Engineer: What is the target, and where does the binder sit on it?

Analyst: It is a thioredoxin from Actinomycetota, a small redox protein. The site spans two helical stretches and nearby loops, mixing hydrophobic side chains with acidic ones. All structures and outcomes here are computed, not measured, and may be mistaken.

Engineer: The target sequence is: MITLTTENFEEQVLKSDQPVLVDFWAEWCGPCRMVAPVLEQIEAERGLTIGKLNTDENPEIMAKYGVMGIPTLILFENGEPVKRVVGAKPKRLLESDLGLV

The starting design, an 80-residue minibinder, is: DDREFRVYLELFRRLRRKLEENGFNRMPGMMYVFLFRKFERFLAERGVESYEDVSDEDVREYVRHVRENFPELLREFLRQ

Folding the sequences together gives this model.
């Protein structure tokens, strides 16, 4: 997975020719740690580009996309958010909510 | 768009830096977001309608407001 920051977000997410799933997380967030292995599985199985953004280090991006709680997953396509999932969920539900199945 | 994204980030960074210079540092990301949204309302009340039109004085005045009202702002943040 890609480590996203305020500095590289435009290049890695907004200018990407491929869909990018962004995981908004923070160190204090227990449920965020439960989502991480699910995202590794999705990345390996589907080849989906996935990035992680630490919200305590990059509050600017959190604010820009209206992220009010974590974990939050946002799927970007052509520089635009197209799907949003709030909270930790089992892999099957995550994939369904993101339109991957 | 690209320009709007960069203007937004620059403004957020300007406020964040000024807050940190004035002792409001190492706050949770959500606290910075909360203060930025308050800043947007502050700007609207001052008649500033574009992020490109925000002056250094606007930022300084808002940070002074934060300094003067921090206990109340923190209590409001924690209730959300």
């Amino acid at each position: 997975m890609i480590t996203l920051t305020t500095e590289n977000f435009e290049e890695q997410v907004l200018k990407s020719d491929q869909p990018v799933l962004v995981d908004f997380w923070a160190e204090w967030c227990g449920p965020c740690r439960m989502v991480a292995p699910v995202l590794e599985q999705i990345e390996a199985e589907r080849g989906l580009t996935i990035g992680k953004l630490n919200t305590d280090e990059n509050p600017e991006i959190m604010a820009k996309y209206g992220v009010m709680g974590i974990p939050t997953l946002i799927l970007f396509e052509n520089g635009e958010p197209v799907k949003r999932v709030v909270g930790a969920k089992p892999k099957r539900l995550l994939e369904s909510d993101l339109g991957l199945v | 768009d690209d320009r709007e994204f960069r203007v937004y980030l620059e403004l957020f960074r300007r406020l964040r830096r000024k807050l940190e210079e004035n002792g409001f540092n190492r706050m949770p990301g959500m606290m910075y977001v909360f203060l930025f949204r308050k800043f947007e309302r502050f700007l609207a009340e001052r008649g500033v309608e574009s992020y490109e039109d925000v002056s250094d004085e606007d930022v300084r005045e808002y940070v002074r407001h934060v300094r003067e009202n921090f206990p109340e702002l923190l209590r409001e943040f924690l209730r959300q």

How do they meet?

Analyst: The binder's first helix runs along target T6 to L14 and P59 to K64. Its second helix reaches target W28, D56, P59, M62 and A63. Each round modifies the best design so far, the parent sequence.

Engineer: Begin with Y32F. Binder Y32, in the second helix, rests against target P59.

Analyst: The replacement is predicted to destabilize the complex, and no reliable pose emerges. Only the hydroxyl is removed, so that group may help position the ring.

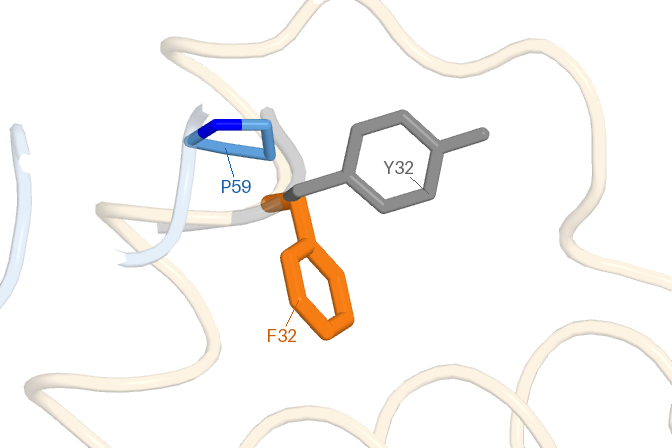
Y32F near target P59, with the old side chain in gray, the new one in orange and target residues in blue. Dashes in these pictures mark polar contacts in a single prediction; only those that persist from model to model count as bonds in the text.

Engineer: What about D2N? Binder D2, at the start of the first helix, lies near target E10.

Analyst: Predicted affinity rises sharply, and this becomes the parent sequence. N2 hydrogen-bonds to E10 and packs against E10 and L14. The neutral amide probably turns repulsion between two acids into a favorable contact.

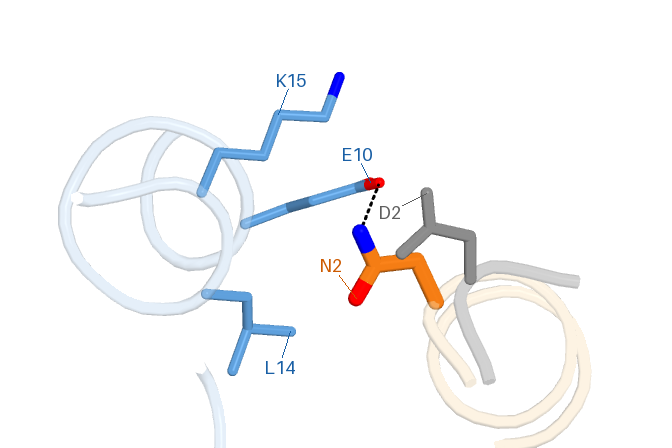
D2N with target E10, L14 and K15.

Engineer: And F5Y? Binder F5 sits among target F9, E10, L14, I61, K64 and Y65.

Analyst: The prediction is essentially unchanged, so F5 stays. Tyrosine keeps those contacts except E10, suggesting that the ring does the work and a hydroxyl adds little.

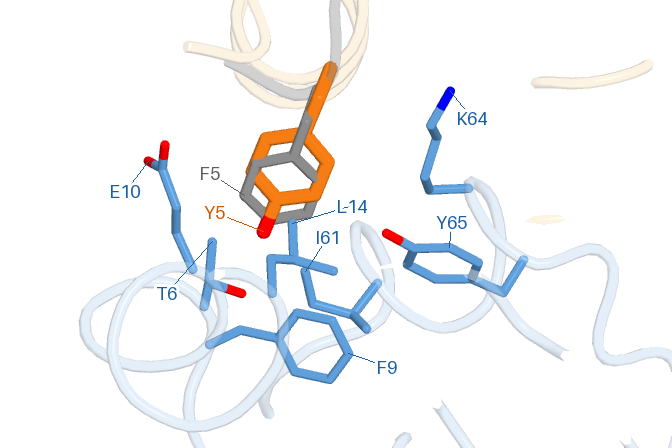
F5Y among target T6, F9, E10, L14, I61, K64 and Y65.

Engineer: Consider N2S+R6D+L9Q+V33I. Binder N2 and R6 engage target E10, L9 touches T6, E60 and I61, and V33 touches P59, M62 and A63.

Analyst: This comes out far behind in the prediction, with no dependable pose. D6 would put an acid beside E10 in place of a salt bridge, but the other replacements could also be responsible.

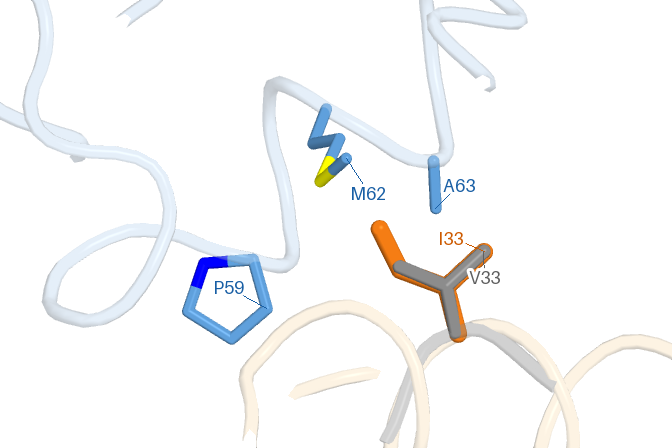
V33I laid onto the earlier design's pose, by target P59, M62 and A63.

Engineer: Next is R6E+F12Y+R13H+M30A. Binder R6 and R13 form salt bridges with target E10 and E7, F12 lies on P59, E60 and A63, and M30 meets M62.

Analyst: The modelled interface deteriorates severely, and the binder's placement is uncertain. Losing positive charges opposite glutamates is a plausible cause, though no replacement is isolated.

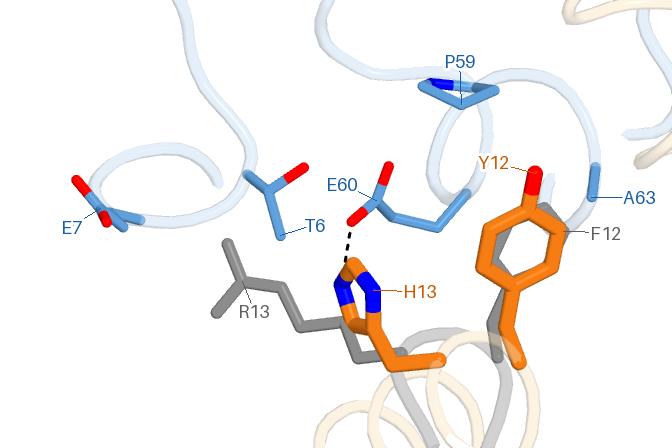
F12Y+R13H with target T6, E7, P59, E60 and A63.

Engineer: What does F12Y do alone, at that same first-helix contact with target P59, E60 and A63?

Analyst: Predicted affinity falls steeply. Y12 keeps the same neighbors, but binder R16 loses P59 and E60, and F5 loses Y65. The hydroxyl may be hard to accommodate in a close fit.

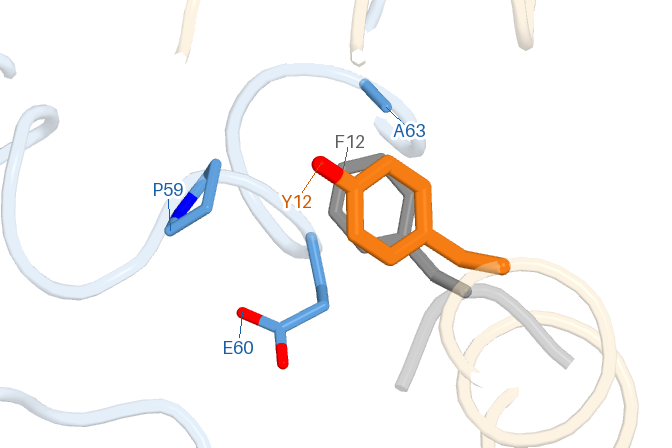
F12Y against target P59, E60 and A63.

Engineer: How about R37N? Binder R37, in the second helix, only grazes target A63 and G66.

Analyst: It comes out level in the prediction and is not kept. N37 makes no lasting target contact, and binder Y8 shifts its hydrogen bond from the backbone of A63 to that of E60. Position 37 appears peripheral.

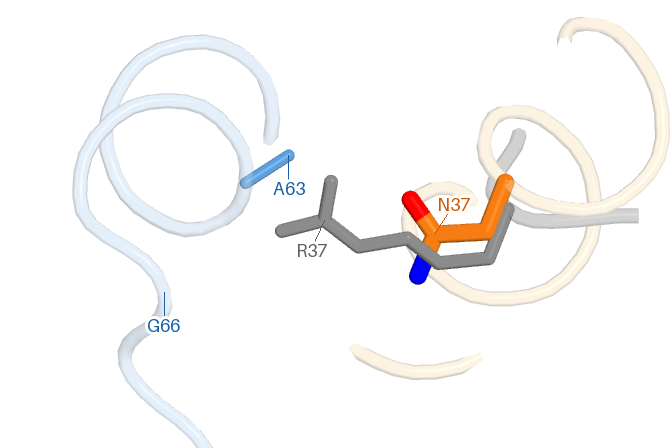
R37N near target A63 and G66.

Engineer: And R16K? Binder R16, in the first helix, packs against target P59 and forms a salt bridge with E60.

Analyst: Predicted affinity holds about steady, and R16 remains. Lysine still touches P59 but drops the salt bridge, which therefore seems dispensable.

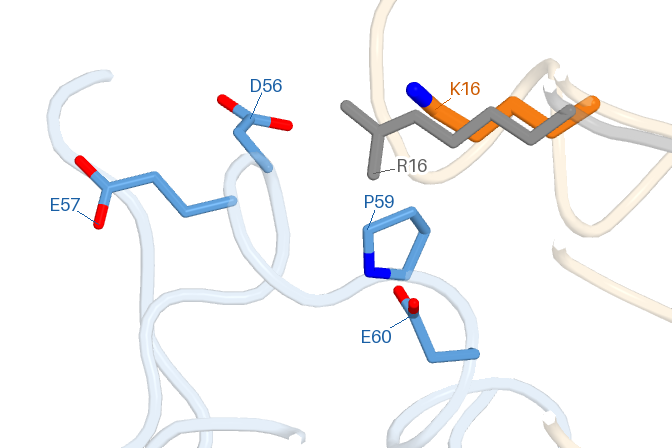
R16K with target D56, E57, P59 and E60.

Engineer: Y32F returns, now with N2 present. Binder Y32 still rests on target P59.

Analyst: It is predicted to destabilize the complex strongly. F32 has no persistent target contact, and several first-helix contacts vanish too. Both rounds favor tyrosine, although the contacts don't reveal what its hydroxyl does.

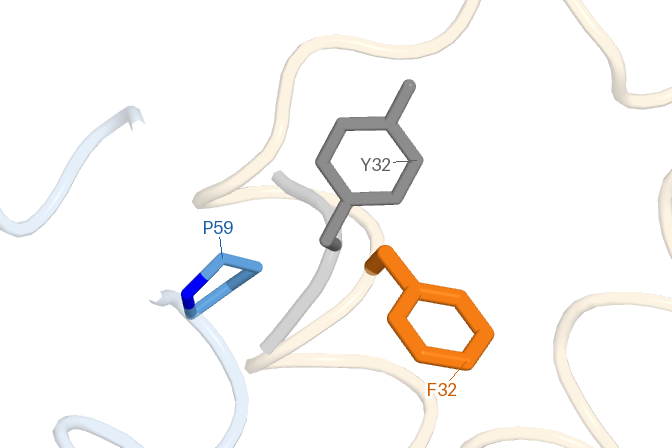
Y32F beside target P59.

Engineer: Take F5Y+R6E+L9T+V33L. Binder F5 lies in the patch around target F9 and L14, R6 pairs with E10, L9 touches T6, E60 and I61, and V33 touches P59, M62 and A63.

Analyst: The variant lands far behind in the prediction, without a trustworthy pose. F5Y was neutral alone, so suspicion falls on the reversed charge at 6, the polar residue at 9 or the added bulk at 33.

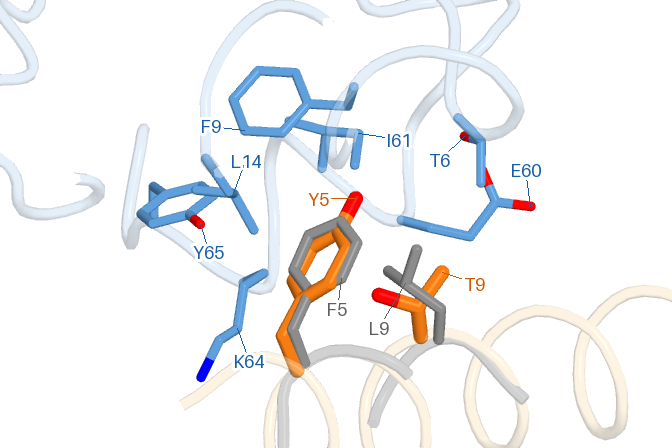
F5Y+L9T laid onto the earlier design's pose, by target T6, F9, L14, E60, I61, K64 and Y65.

Engineer: What of N2R+L9R+R13H+R37W? Binder N2 bonds to target E10, L9 packs on T6, E60 and I61, R13 pairs with E7, and R37 brushes A63 and G66.

Analyst: Predicted affinity drops greatly, and no clear arrangement is found. Arginines might seem suited to an acidic surface, but R9 could crowd a close contact, and H13 probably forfeits a salt bridge. These effects can't be separated.

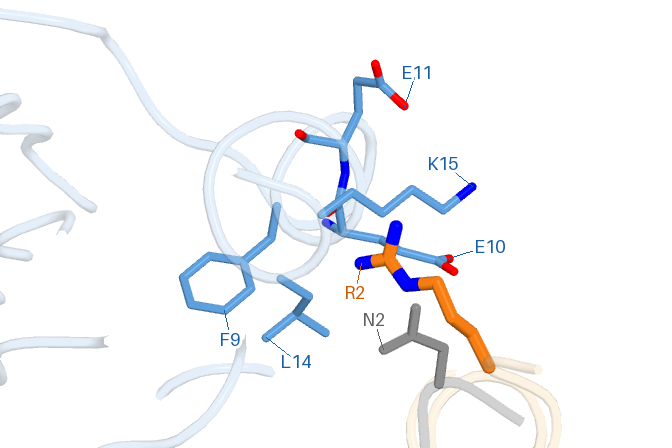
N2R laid onto the earlier design's pose, by target F9, E10, E11, L14 and K15.

Engineer: Then comes L9G+R13H+M30S+V33I. Binder L9 and R13 both contact target T6 and E60, while M30 and V33 both meet M62.

Analyst: The modelled interface deteriorates heavily, leaving the pose unresolved. G9 and S30 remove hydrophobic surface, and glycine can loosen a helix, so several causes are possible.

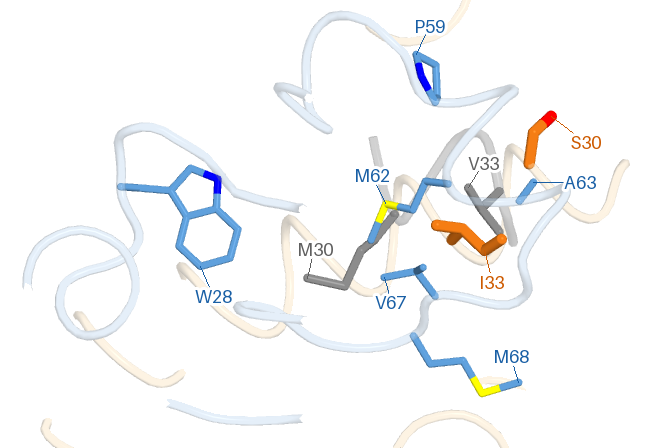
V33I+M30S with target W28, P59, M62, A63, V67 and M68.

Engineer: What happens with G29M? The backbone of binder G29, in the second helix, hydrogen-bonds to target D56.

Analyst: This is predicted to destabilize the complex substantially. M29 packs against D56 and P59, and binder M30 and F34 reach target M68, but the backbone bond disappears. Glycine probably permits a close approach that the extra packing cannot replace.

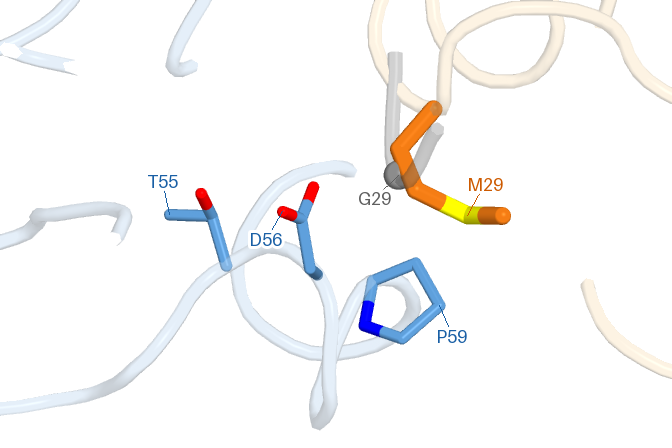
G29M with target T55, D56 and P59.

Engineer: And V33A alone? Binder V33, in the second helix, contacts target P59, M62 and A63.

Analyst: The modelled interface improves, giving a new parent sequence. A33 keeps M62 and A63 while releasing P59, and binder Y8 gains packing and a hydrogen bond at target E60. Alanine suits helices, and its smaller size may let the binder settle better.

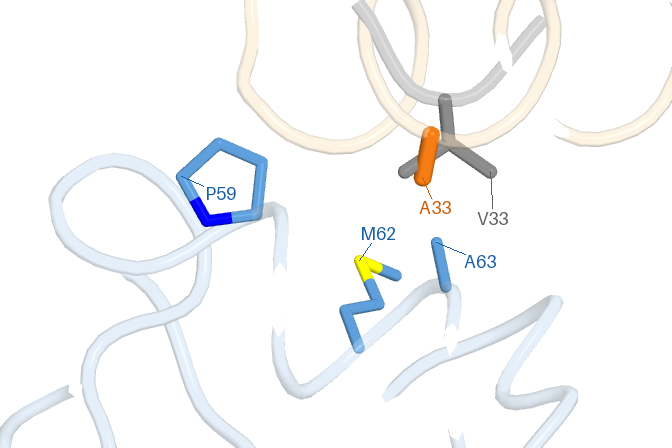
V33A facing target P59, M62 and A63.

Engineer: Now D1S+L9V+R26K+R37Q. Binder D1 and R26 sit in loops with no regular target contact, L9 touches target T6 and E60, and R37 now touches M68.

Analyst: The set comes out ahead in the prediction, and all of it carries forward. V9 retains T6 and E60, Q37 skims A63, G66 and M68, and binder Y8 gains packing on A63. S1 and K26 stay clear of the target. Valine may fit more compactly, but the gain belongs to the group.

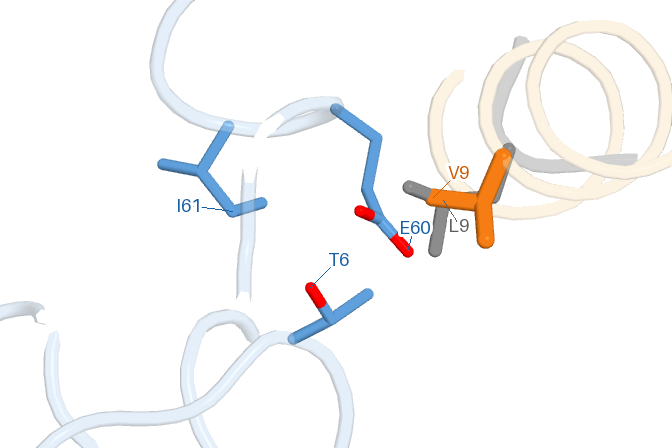
L9V with target T6, E60 and I61.

Engineer: How does Y8R fare? Binder Y8, in the first helix, packs on target E60, A63 and K64 and hydrogen-bonds to the backbones of E60 and K64.

Analyst: Predicted affinity falls a long way. R8 bonds to the backbone of A63 instead and packs only on K64, while binder Y32 loses P59. A flexible, positive side chain beside a lysine is probably a poor substitute for the broad ring.

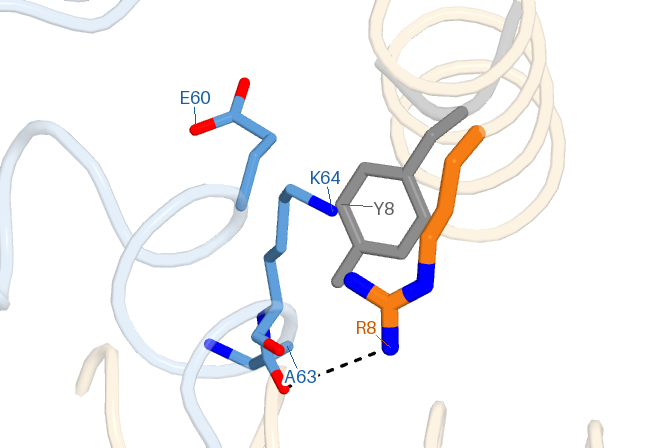
Y8R with target E60, A63 and K64.

Engineer: Consider F5D+Y8W+V9N+M30L. Binder F5 occupies the patch around target F9 and L14, Y8 spans E60 to K64, V9 touches T6 and E60, and M30 meets W28 and M62.

Analyst: The combination is predicted to destabilize the complex severely, and yields no credible pose. D5 would place an acid among hydrophobic residues and near E10, making it a likely but unproven contributor.

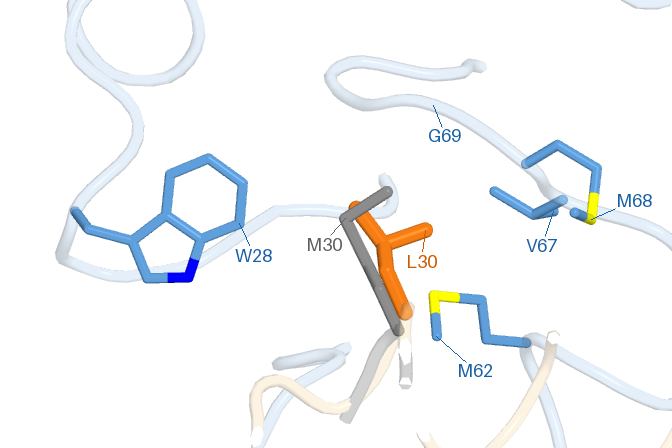
M30L with target W28, M62, V67, M68 and G69.

Engineer: What about Y8I+V9I+Y32V+A33E? Binder Y8 and V9 share target E60, Y32 rests on P59, and A33 faces M62 and A63.

Analyst: It falls far behind in the prediction, with the binding geometry undetermined. Both tyrosines go, and a charge enters a spot where alanine does well. Any of these could matter.

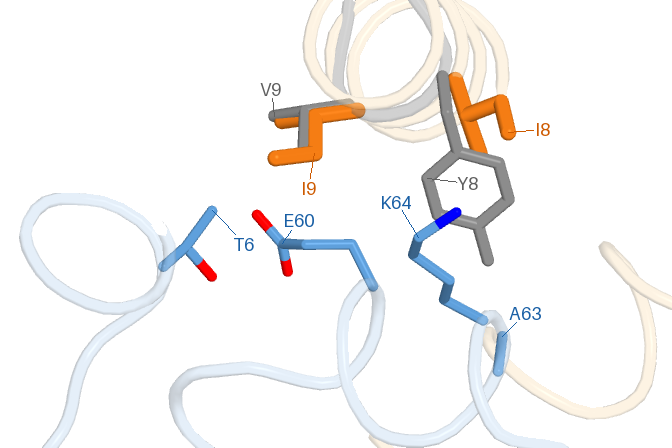
Y8I+V9I laid onto the earlier design's pose, by target T6, E60, A63 and K64.

Engineer: And V9Y? Binder V9, in the first helix, packs against target T6 and E60.

Analyst: The modelled interface deteriorates markedly. Y9 touches the same residues, while binder Y32 loses P59. The large ring may push the binder out of position without finding new partners.

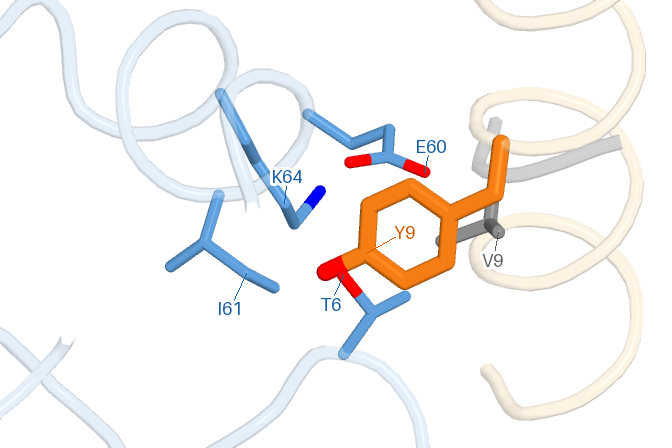
V9Y with target T6, E60, I61 and K64.

Engineer: Which design is best overall?

Analyst: The one carrying D1S+D2N+L9V+R26K+V33A+R37Q, which is far ahead of the start in the prediction and has a confidently modelled interface.

Its sequence is: SNREFRVYVELFRRLRRKLEENGFNKMPGMMYAFLFQKFERFLAERGVESYEDVSDEDVREYVRHVRENFPELLREFLRQ

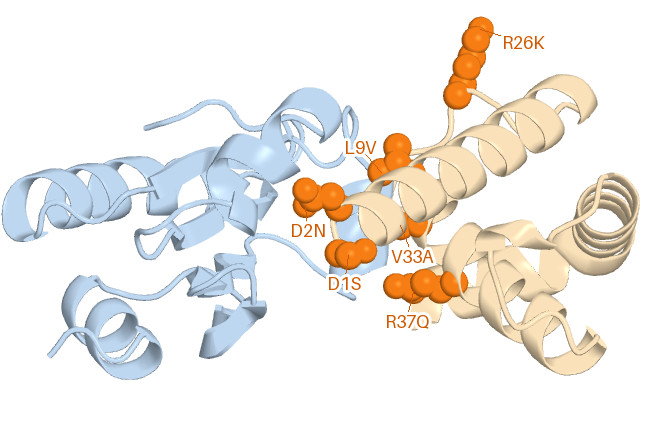
The whole final complex, with the target in pale blue, the binder in pale orange and side chains that differ from the start as orange spheres.

Engineer: So what does this target want from a binder?

Analyst: On the binder's first helix, the predictions favor a neutral hydrogen-bonding residue, N2, beside target E10, and an aromatic ring at 5 against F9, L14 and I61. They favor tyrosine at 8 for packing and backbone bonds around E60 and K64, a modest aliphatic residue at 9, and phenylalanine at 12 over P59 and A63. R13 pairs with target E7 and E60, though it is never changed alone.

On the second helix, they favor glycine at 29 for the backbone bond to target D56, tyrosine at 32 against P59, and a small alanine at 33 against M62 and A63. M30 packs on W28 and M62, but is also changed only in groups. Binder positions 16 and 37 look more tolerant.

The predictions argue against acids facing target E10, bulk at binder positions 9 and 29, arginine at 8, and adding a hydroxyl at 12 or removing the one at 32.